Our target is a lipocalin-like domain-containing protein from Acidobacteriota. The site is a stretch of its β-strands and neighbouring loops, where aromatic side chains sit among polar and charged ones.

Here is the target: MKIRYLFQLLILTAAAAMSGYAQTDINGTWATGGMSMIGDRNTVTGSVTPSNGNTQKYQFGGDGRFSFVGYLQSTQYGCTTALFNDKQGKYSIEGSTLTLTPSKNFWRQTFSCSPASNKERNYTLERETYDITTKTDEYGKLFICLANEKGETCYRKEK

And here is the starting design, a 75-residue minibinder: QKFRVVIDGEDFEPVEHFKDLAPEVLAIAKKSPEAGLKLARQYQSFFVQNNPDLVLEEYEDDDGTVVVRLRPRGQ

Folding the sequences together gives this model.
Amino acid sequence: MKIRYLFQLLILTAAAAMSGYAQTDINGTWATGGMSMIGDRNTVTGSVTPSNGNTQKYQFGGDGRFSFVGYLQSTQYGCTTALFNDKQGKYSIEGSTLTLTPSKNFWRQTFSCSPASNKERNYTLERETYDITTKTDEYGKLFICLANEKGETCYRKEK
Amino acid sequence: QKFRVVIDGEDFEPVEHFKDLAPEVLAIAKKSPEAGLKLARQYQSFFVQNNPDLVLEEYEDDDGTVVVRLRPRGQ
Repeated sequence: MKIRYLFQLLILTAAAAMSGYAQTDINGTWATGGMSMIGDRNTVTGSVTPSNGNTQKYQFGGDGRFSFVGYLQSTQYGCTTALFNDKQGKYSIEGSTLTLTPSKNFWRQTFSCSPASNKERNYTLERETYDITTKTDEYGKLFICLANEKGETCYRKEK
Repeated sequence: QKFRVVIDGEDFEPVEHFKDLAPEVLAIAKKSPEAGLKLARQYQSFFVQNNPDLVLEEYEDDDGTVVVRLRPRGQ
């Protein structure tokens, strides 16, 4: 009985069980906080005006699916750049390795002062691999940190 | 303090986002180099979680001008 390739066909239903048992504690929504808008603090002689942000959100489901939303909005000298990235697909965890397999990678960009550069497109779907760790801050808030060769980003649980 | 923003990348195959975003950084930097730098840092921070499109380099030249050089990540 040749189990490796026959097991791959069965694994369309069973591999989720093996992958899912390891890391159910990442279920939920995880986000970076927006950066304080550096330019906006100086637009009104020392007044601080909350206006723009850079937010990255992951959502991991118990069904082995993920979604990701990245958003940047920045206004400088009356010109607003807005960037939006939406990824969706499947995830798996083996040990401390998180693998994302996107089935959607949508991009939108808008420039209020250069609207001819406005664009929407779907990008190629590349597998992403991270080392994942869990951290807790001094207030007891839970974070996951995703790291690869380019750096590490930590996301706070939103609940 | 003088600032100059230099954008490289004409000789690289562009990263998909750099082509449209670098001109906006340059246009803002012509009005204020500090504002252009802020936008470039926000752009770099936005992509650092997945695959940064910019490499940001800073140095001071001989006349005391701070030069901020933005280039796409190489192939």

Every structure and binding effect we will see is computed, and only experiments could confirm them. Each mutant carries one or more swaps in the binder and is compared with the baseline, the best design up to that point.

## Mutant 1: Y43F

We begin in the binder's second helix, where Y43 rests against target L83, and remove its hydroxyl with Y43F. Predicted affinity rises. The phenylalanine keeps L83 and also reaches target L72 and T81, so a plain ring probably settles more easily into this largely nonpolar patch. This becomes the baseline.

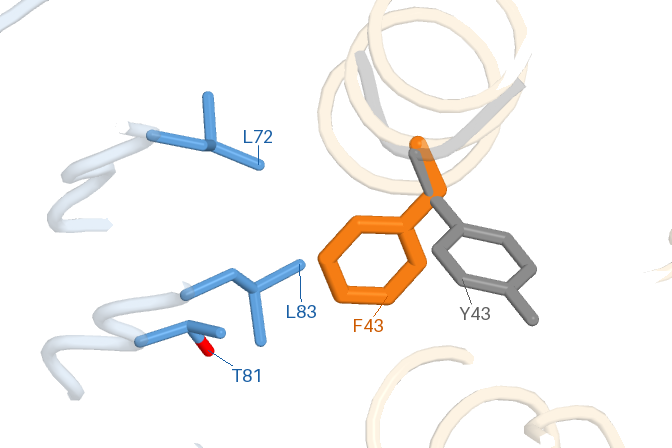
Y43F beside target L72, T81 and L83, with the old side chain gray, the new one orange and target residues blue. The close-ups each come from a single predicted structure, whose polar contacts are dashed; the text counts only contacts that most of the models share.

## Mutant 2: A35Q and L39D

Both swaps are in the second helix, where A35 grazes target Q76, and L39 grazes target S74 and T81. Computed binding goes down sharply. The complex cannot be modelled with confidence, so we have no new contacts to read. Putting a charge in place of leucine may be costly, but the pair hides which swap matters. We keep neither.

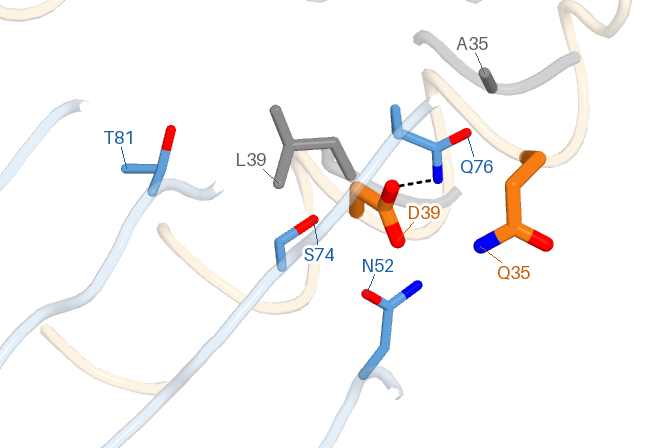
L39D and A35Q, with target N52, S74, Q76 and T81.

## Mutant 3: H17F and P23K

In the first helix, H17 lies against target W107 and Y123 and hydrogen-bonds to the latter, while P23 makes no lasting contact. With H17F and P23K, predicted affinity is much higher.

F17 keeps both aromatic neighbours and adds target Q109, K119, E120 and R121, with backbone hydrogen bonds to Q109 and K119. Nearby, binder E13 gains a salt bridge to target R121 and a hydrogen bond to target T124. K23 stays off the target, which points to the more hydrophobic ring as the cause, though the lysine could affect the helix. Both swaps enter the baseline.

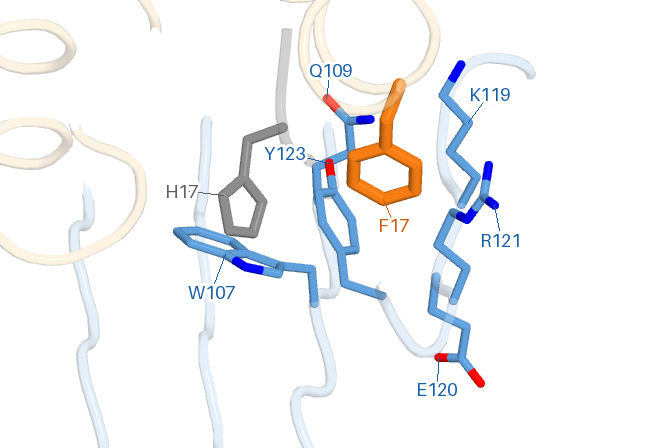
H17F with target W107, Q109, K119, E120, R121 and Y123, the old binder laid onto the new pose.

## Mutant 4: F17Q and F18I

Now F17Q changes that ring, and F18I changes its neighbour, which touches target W107. The mutant ranks far lower. Q17 retains only target W107 and Y123, and I18 has no stable contact. The lost aromatic surface is a likely cause, though we cannot divide the blame. The baseline stays.

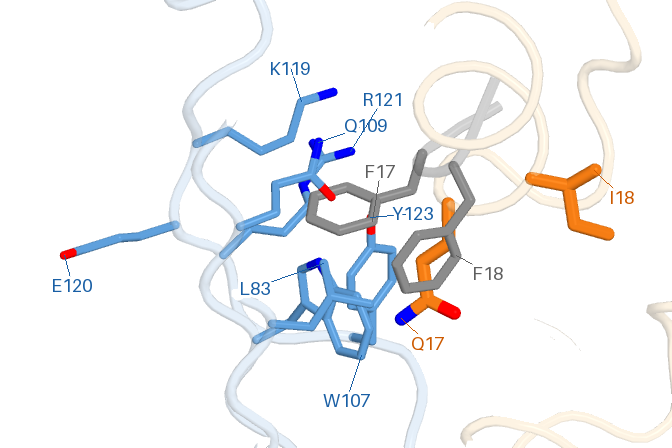
F17Q and F18I, with target residues including W107, Q109, R121 and Y123.

## Mutant 5: F18L and E24F

Still in the first helix, F18L alters the contact with target W107, and E24F replaces a glutamate lying against target F111. Predicted affinity falls steeply, and no reliable bound structure emerges. Leucine may be too small, or the new ring may crowd its surroundings, but there are no contacts to tell us. Both are dropped.

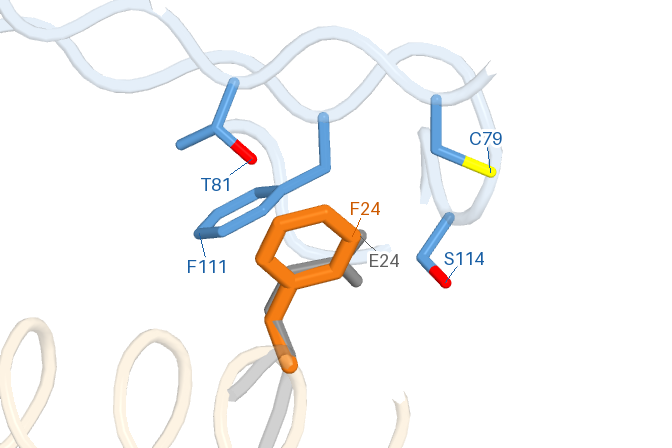
E24F, with target C79, T81, F111 and S114.

## Mutant 6: F18I and F43I

Here isoleucine replaces F18, beside target W107, and F43, which covers target L72, T81 and L83. Predicted affinity is much lower. I18 loses hold of the target, and I43 only brushes L72. Being hydrophobic seems insufficient at one or both positions, since a short, branched side chain lacks a ring's reach. We keep the phenylalanines.

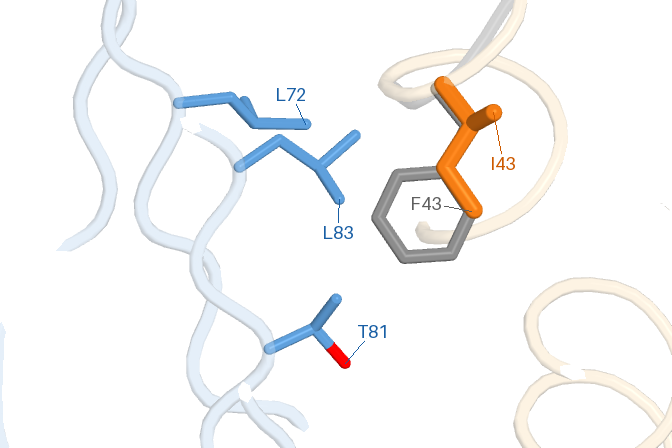
F43I, with target L72, T81 and L83.

## Mutant 7: E16D

E16, in the first helix, forms a salt bridge with target R121, and E16D shortens it by one carbon. Computed binding is essentially unchanged. The bridge gives way to a backbone hydrogen bond with target K119, and binder E13 loses its contacts with target Y123 and T124. These interactions appear dispensable or compensated. The baseline keeps E16.

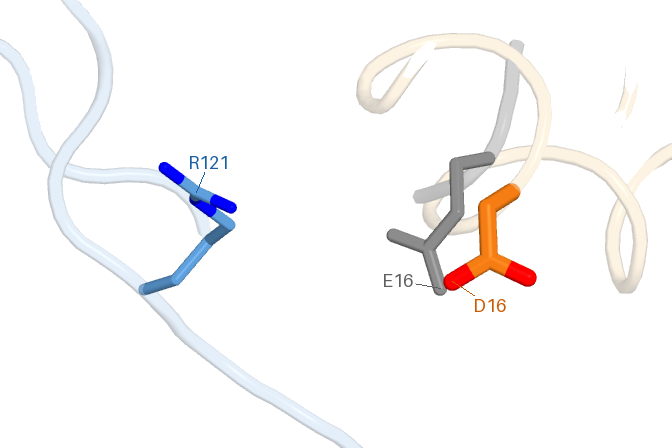
E16D, with target R121.

## Mutant 8: E16D and Y59F

We again shorten E16, the partner of target R121, and add Y59F in the binder's second strand, where the tyrosine has no regular target contact. The mutant ranks about level with the baseline. D16 makes the same trade, and F59 remains off the interface, suggesting its hydroxyl matters little. Neither swap is adopted.

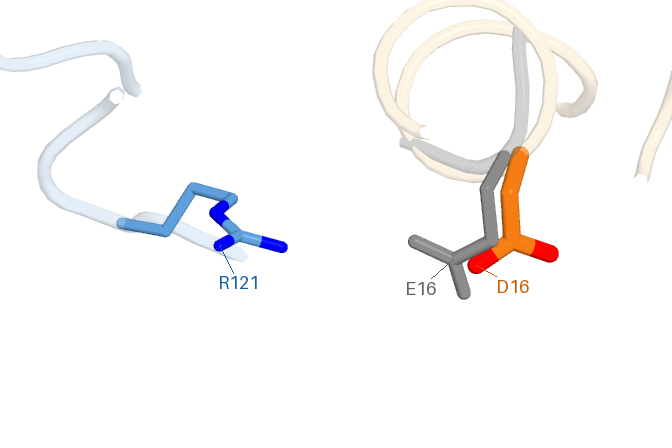
E16D from this pair of swaps, with target R121.

## Mutant 9: D20K and Q42Y

D20, in the first helix, touches target F111 and S117 and forms a salt bridge with target K119. Q42, in the second, hydrogen-bonds to target S74. With D20K and Q42Y, computed binding goes far down.

K20 keeps F111 and S117 but loses the bridge. Y42 meets target L72 and S74 and hydrogen-bonds to the backbone of target G53 and Q73. Reversing the charge near K119 is a plausible culprit, although the bulky tyrosine could also be responsible. We discard both.

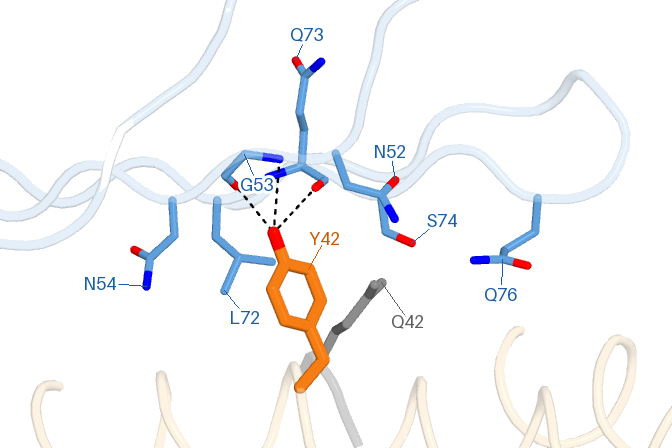
Q42Y, with target residues including G53, L72, Q73 and S74.

## Mutant 10: F47Y and N51E

F47, in the second helix, contacts target L83 and W107, and N51, in the following loop, skims target W107 and Y123. After F47Y and N51E, predicted affinity is lower. Both new residues make backbone hydrogen bonds with target K150, but Y47 leaves L83. Perhaps the polar gains do not repay the lost packing. The baseline stands.

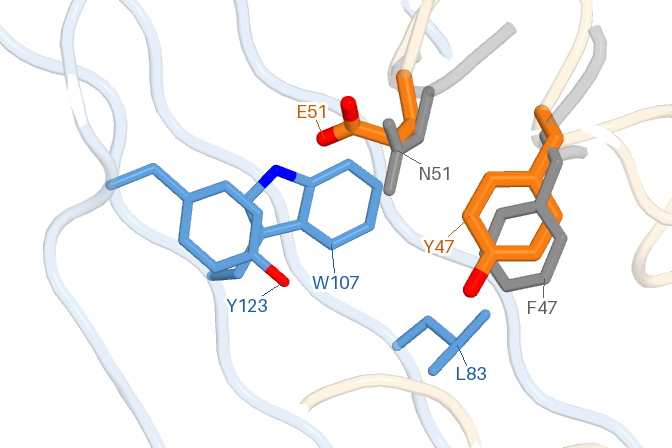
F47Y and N51E, with target L83, W107 and Y123.

## Mutant 11: A35Y and K38L

In the second helix, A35 now sits against target Y77, and K38 lightly touches target Q76. With A35Y and K38L, predicted affinity holds about steady. Each new side chain has the same partner as the old, so the extra hydrophobic surface seems to find little to cover. Neither is kept.

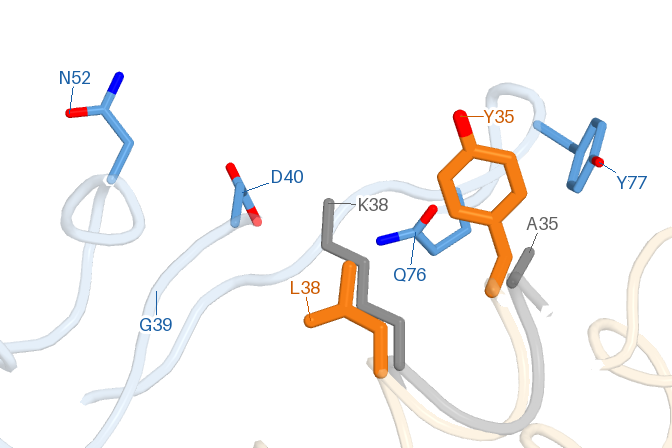
A35Y and K38L, with target residues including Q76 and Y77.

## Mutant 12: K38E

K38E reverses the charge of that same lysine near target Q76. Computed binding hardly moves. The glutamate only grazes target N52 and Q76, which suggests a peripheral position indifferent to charge. We stay with lysine.

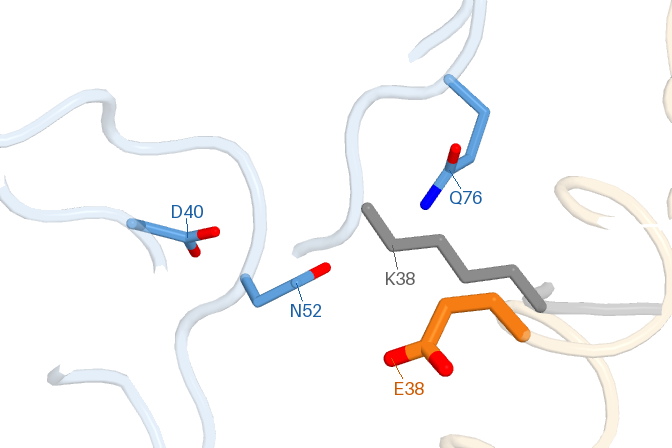
K38E, with target D40, N52 and Q76.

## Mutant 13: F17E

F17E puts an acid in place of the ring that lies among target W107, Y123 and the K119 to R121 stretch. Predicted affinity falls a long way.

E17 keeps several neighbours and forms a salt bridge with target R121, but the backbone hydrogen bonds disappear, and binder E13 loses its own bridge to R121. A matching charge apparently cannot replace the ring's broad nonpolar face. F17 stays.

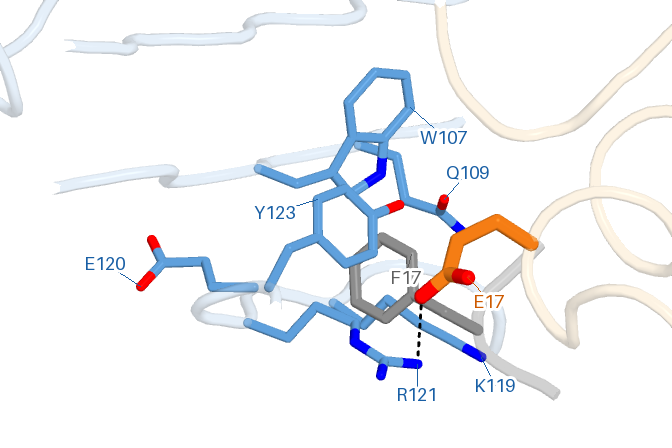
F17E, with target W107, Q109, K119, E120, R121 and Y123.

## Mutant 14: P52V

P52 sits in the loop after the second helix, against target K150. With P52V, the design ranks far higher. The valine contacts target W107 instead, and binder Q49 gains a hydrogen bond to target N54, while binder F47 leaves target L83. Removing proline's constraint probably lets the loop bring a nonpolar group to the tryptophan. This is our new baseline.

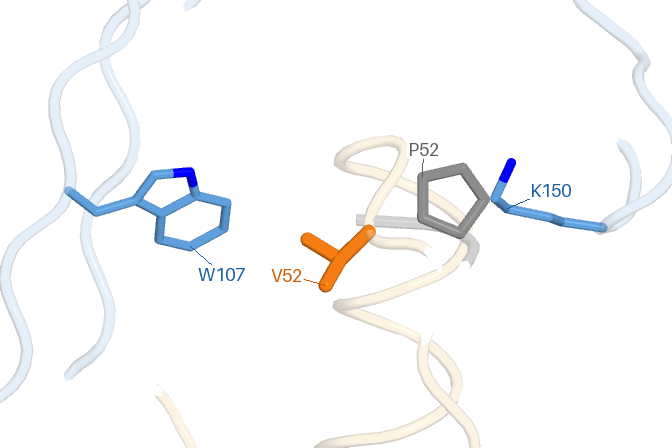
P52V, with target W107 and K150.

## Mutant 15: E16D

In this baseline, E16 has both the salt bridge to target R121 and a backbone hydrogen bond with target K119. Under E16D, predicted affinity is about the same. Only the hydrogen bond survives, again suggesting that the bridge adds little. We retain E16.

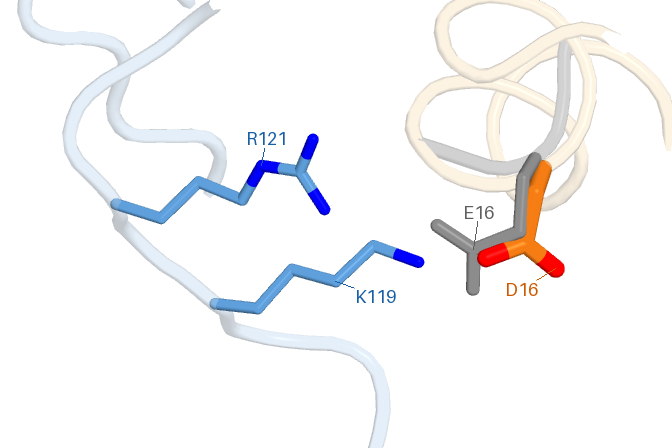
E16D, with target K119 and R121.

## Mutant 16: F17Q

F17Q now comes alone, replacing the ring beside target W107, Y123 and their neighbours. Computed binding goes down heavily. Glutamine touches only target Y123, and the backbone hydrogen bonds are gone. Together with histidine and glutamate, this suggests that polar side chains fill the space poorly. The swap is rejected.

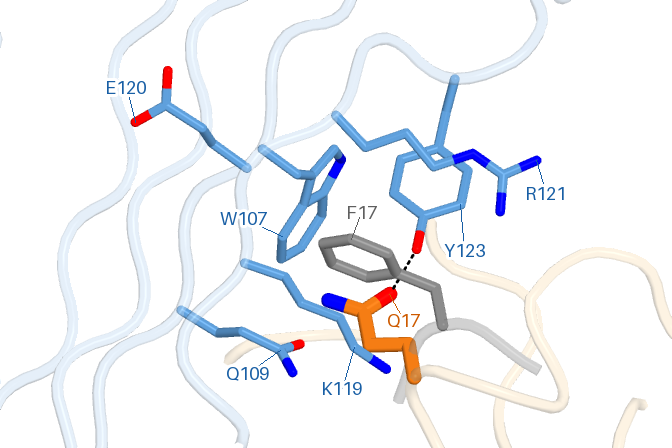
F17Q, with target W107, Q109, K119, E120, R121 and Y123.

## Mutant 17: A35Q and F43Y

A35 now just reaches target Q76 and Y77, while F43 covers target L72, T81 and L83. With A35Q and F43Y, the design ranks about the same.

Q35 hydrogen-bonds to Y77, and Y43 keeps L72 and L83 but loses T81. The new bond may offset the hydroxyl, or this baseline may simply tolerate tyrosine. The tolerance of A35Q here also casts suspicion on L39D in mutant 2. The baseline is unchanged.

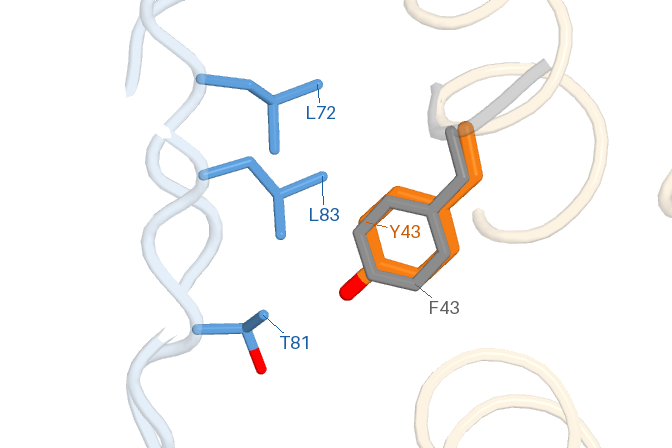
F43Y, with target L72, T81 and L83.

## Mutant 18: F46L

F46, in the second helix, spans target G70, Y71, L72, L83 and W107. With F46L, predicted affinity falls. Leucine keeps L72, L83 and W107 but misses G70 and Y71. Glycine has no side chain, so its strand presumably offers a flat surface that a ring covers better. We keep F46.

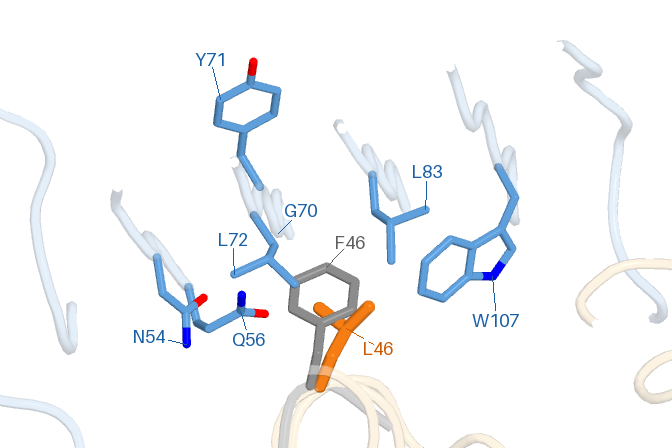
F46L, with target residues including G70, Y71, L72, L83 and W107.

## What this target wants

The best design overall is mutant 14, which carries H17F, P23K, Y43F and P52V. It ranks far higher than the start, and its interface is predicted with confidence.

Its sequence is: QKFRVVIDGEDFEPVEFFKDLAKEVLAIAKKSPEAGLKLARQFQSFFVQNNVDLVLEEYEDDDGTVVVRLRPRGQ

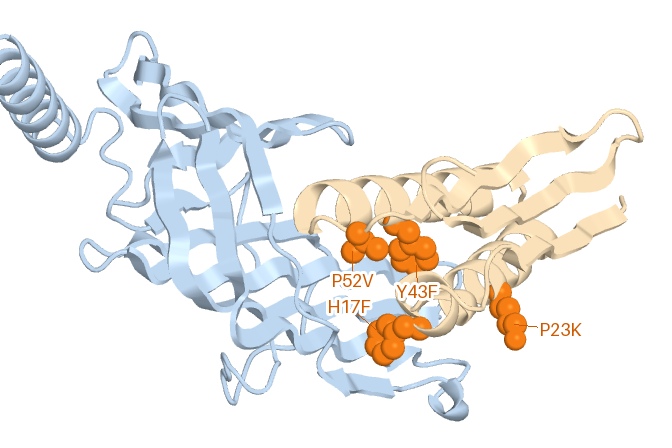
The whole final complex, target pale blue and binder pale orange, with side chains that differ from the start as orange spheres.

The predictions favor nonpolar coverage of target W107, Y123, L72 and L83. The clearest preference is for phenylalanine at binder position 17, where glutamine and glutamate are both very costly. They also favor phenylalanine over leucine at 46, and valine over proline at 52, beside W107. Position 43 appears to want a ring, with phenylalanine ahead of tyrosine in the only isolated comparison.

On evidence from paired swaps alone, the predictions favor keeping binder F18 and F47, an acid at 20 near target K119, and leucine at 39. Changes at E24, Q42 and N51 also appear only in lower-ranking pairs, so they call for caution. Binder positions 16, 35, 38 and 59 look tolerant of the swaps tried.

Above all, the predictions argue against shrinking the central rings or trading their packing for polar contacts. On this target, a new hydrogen bond or salt bridge is not enough by itself to raise predicted affinity.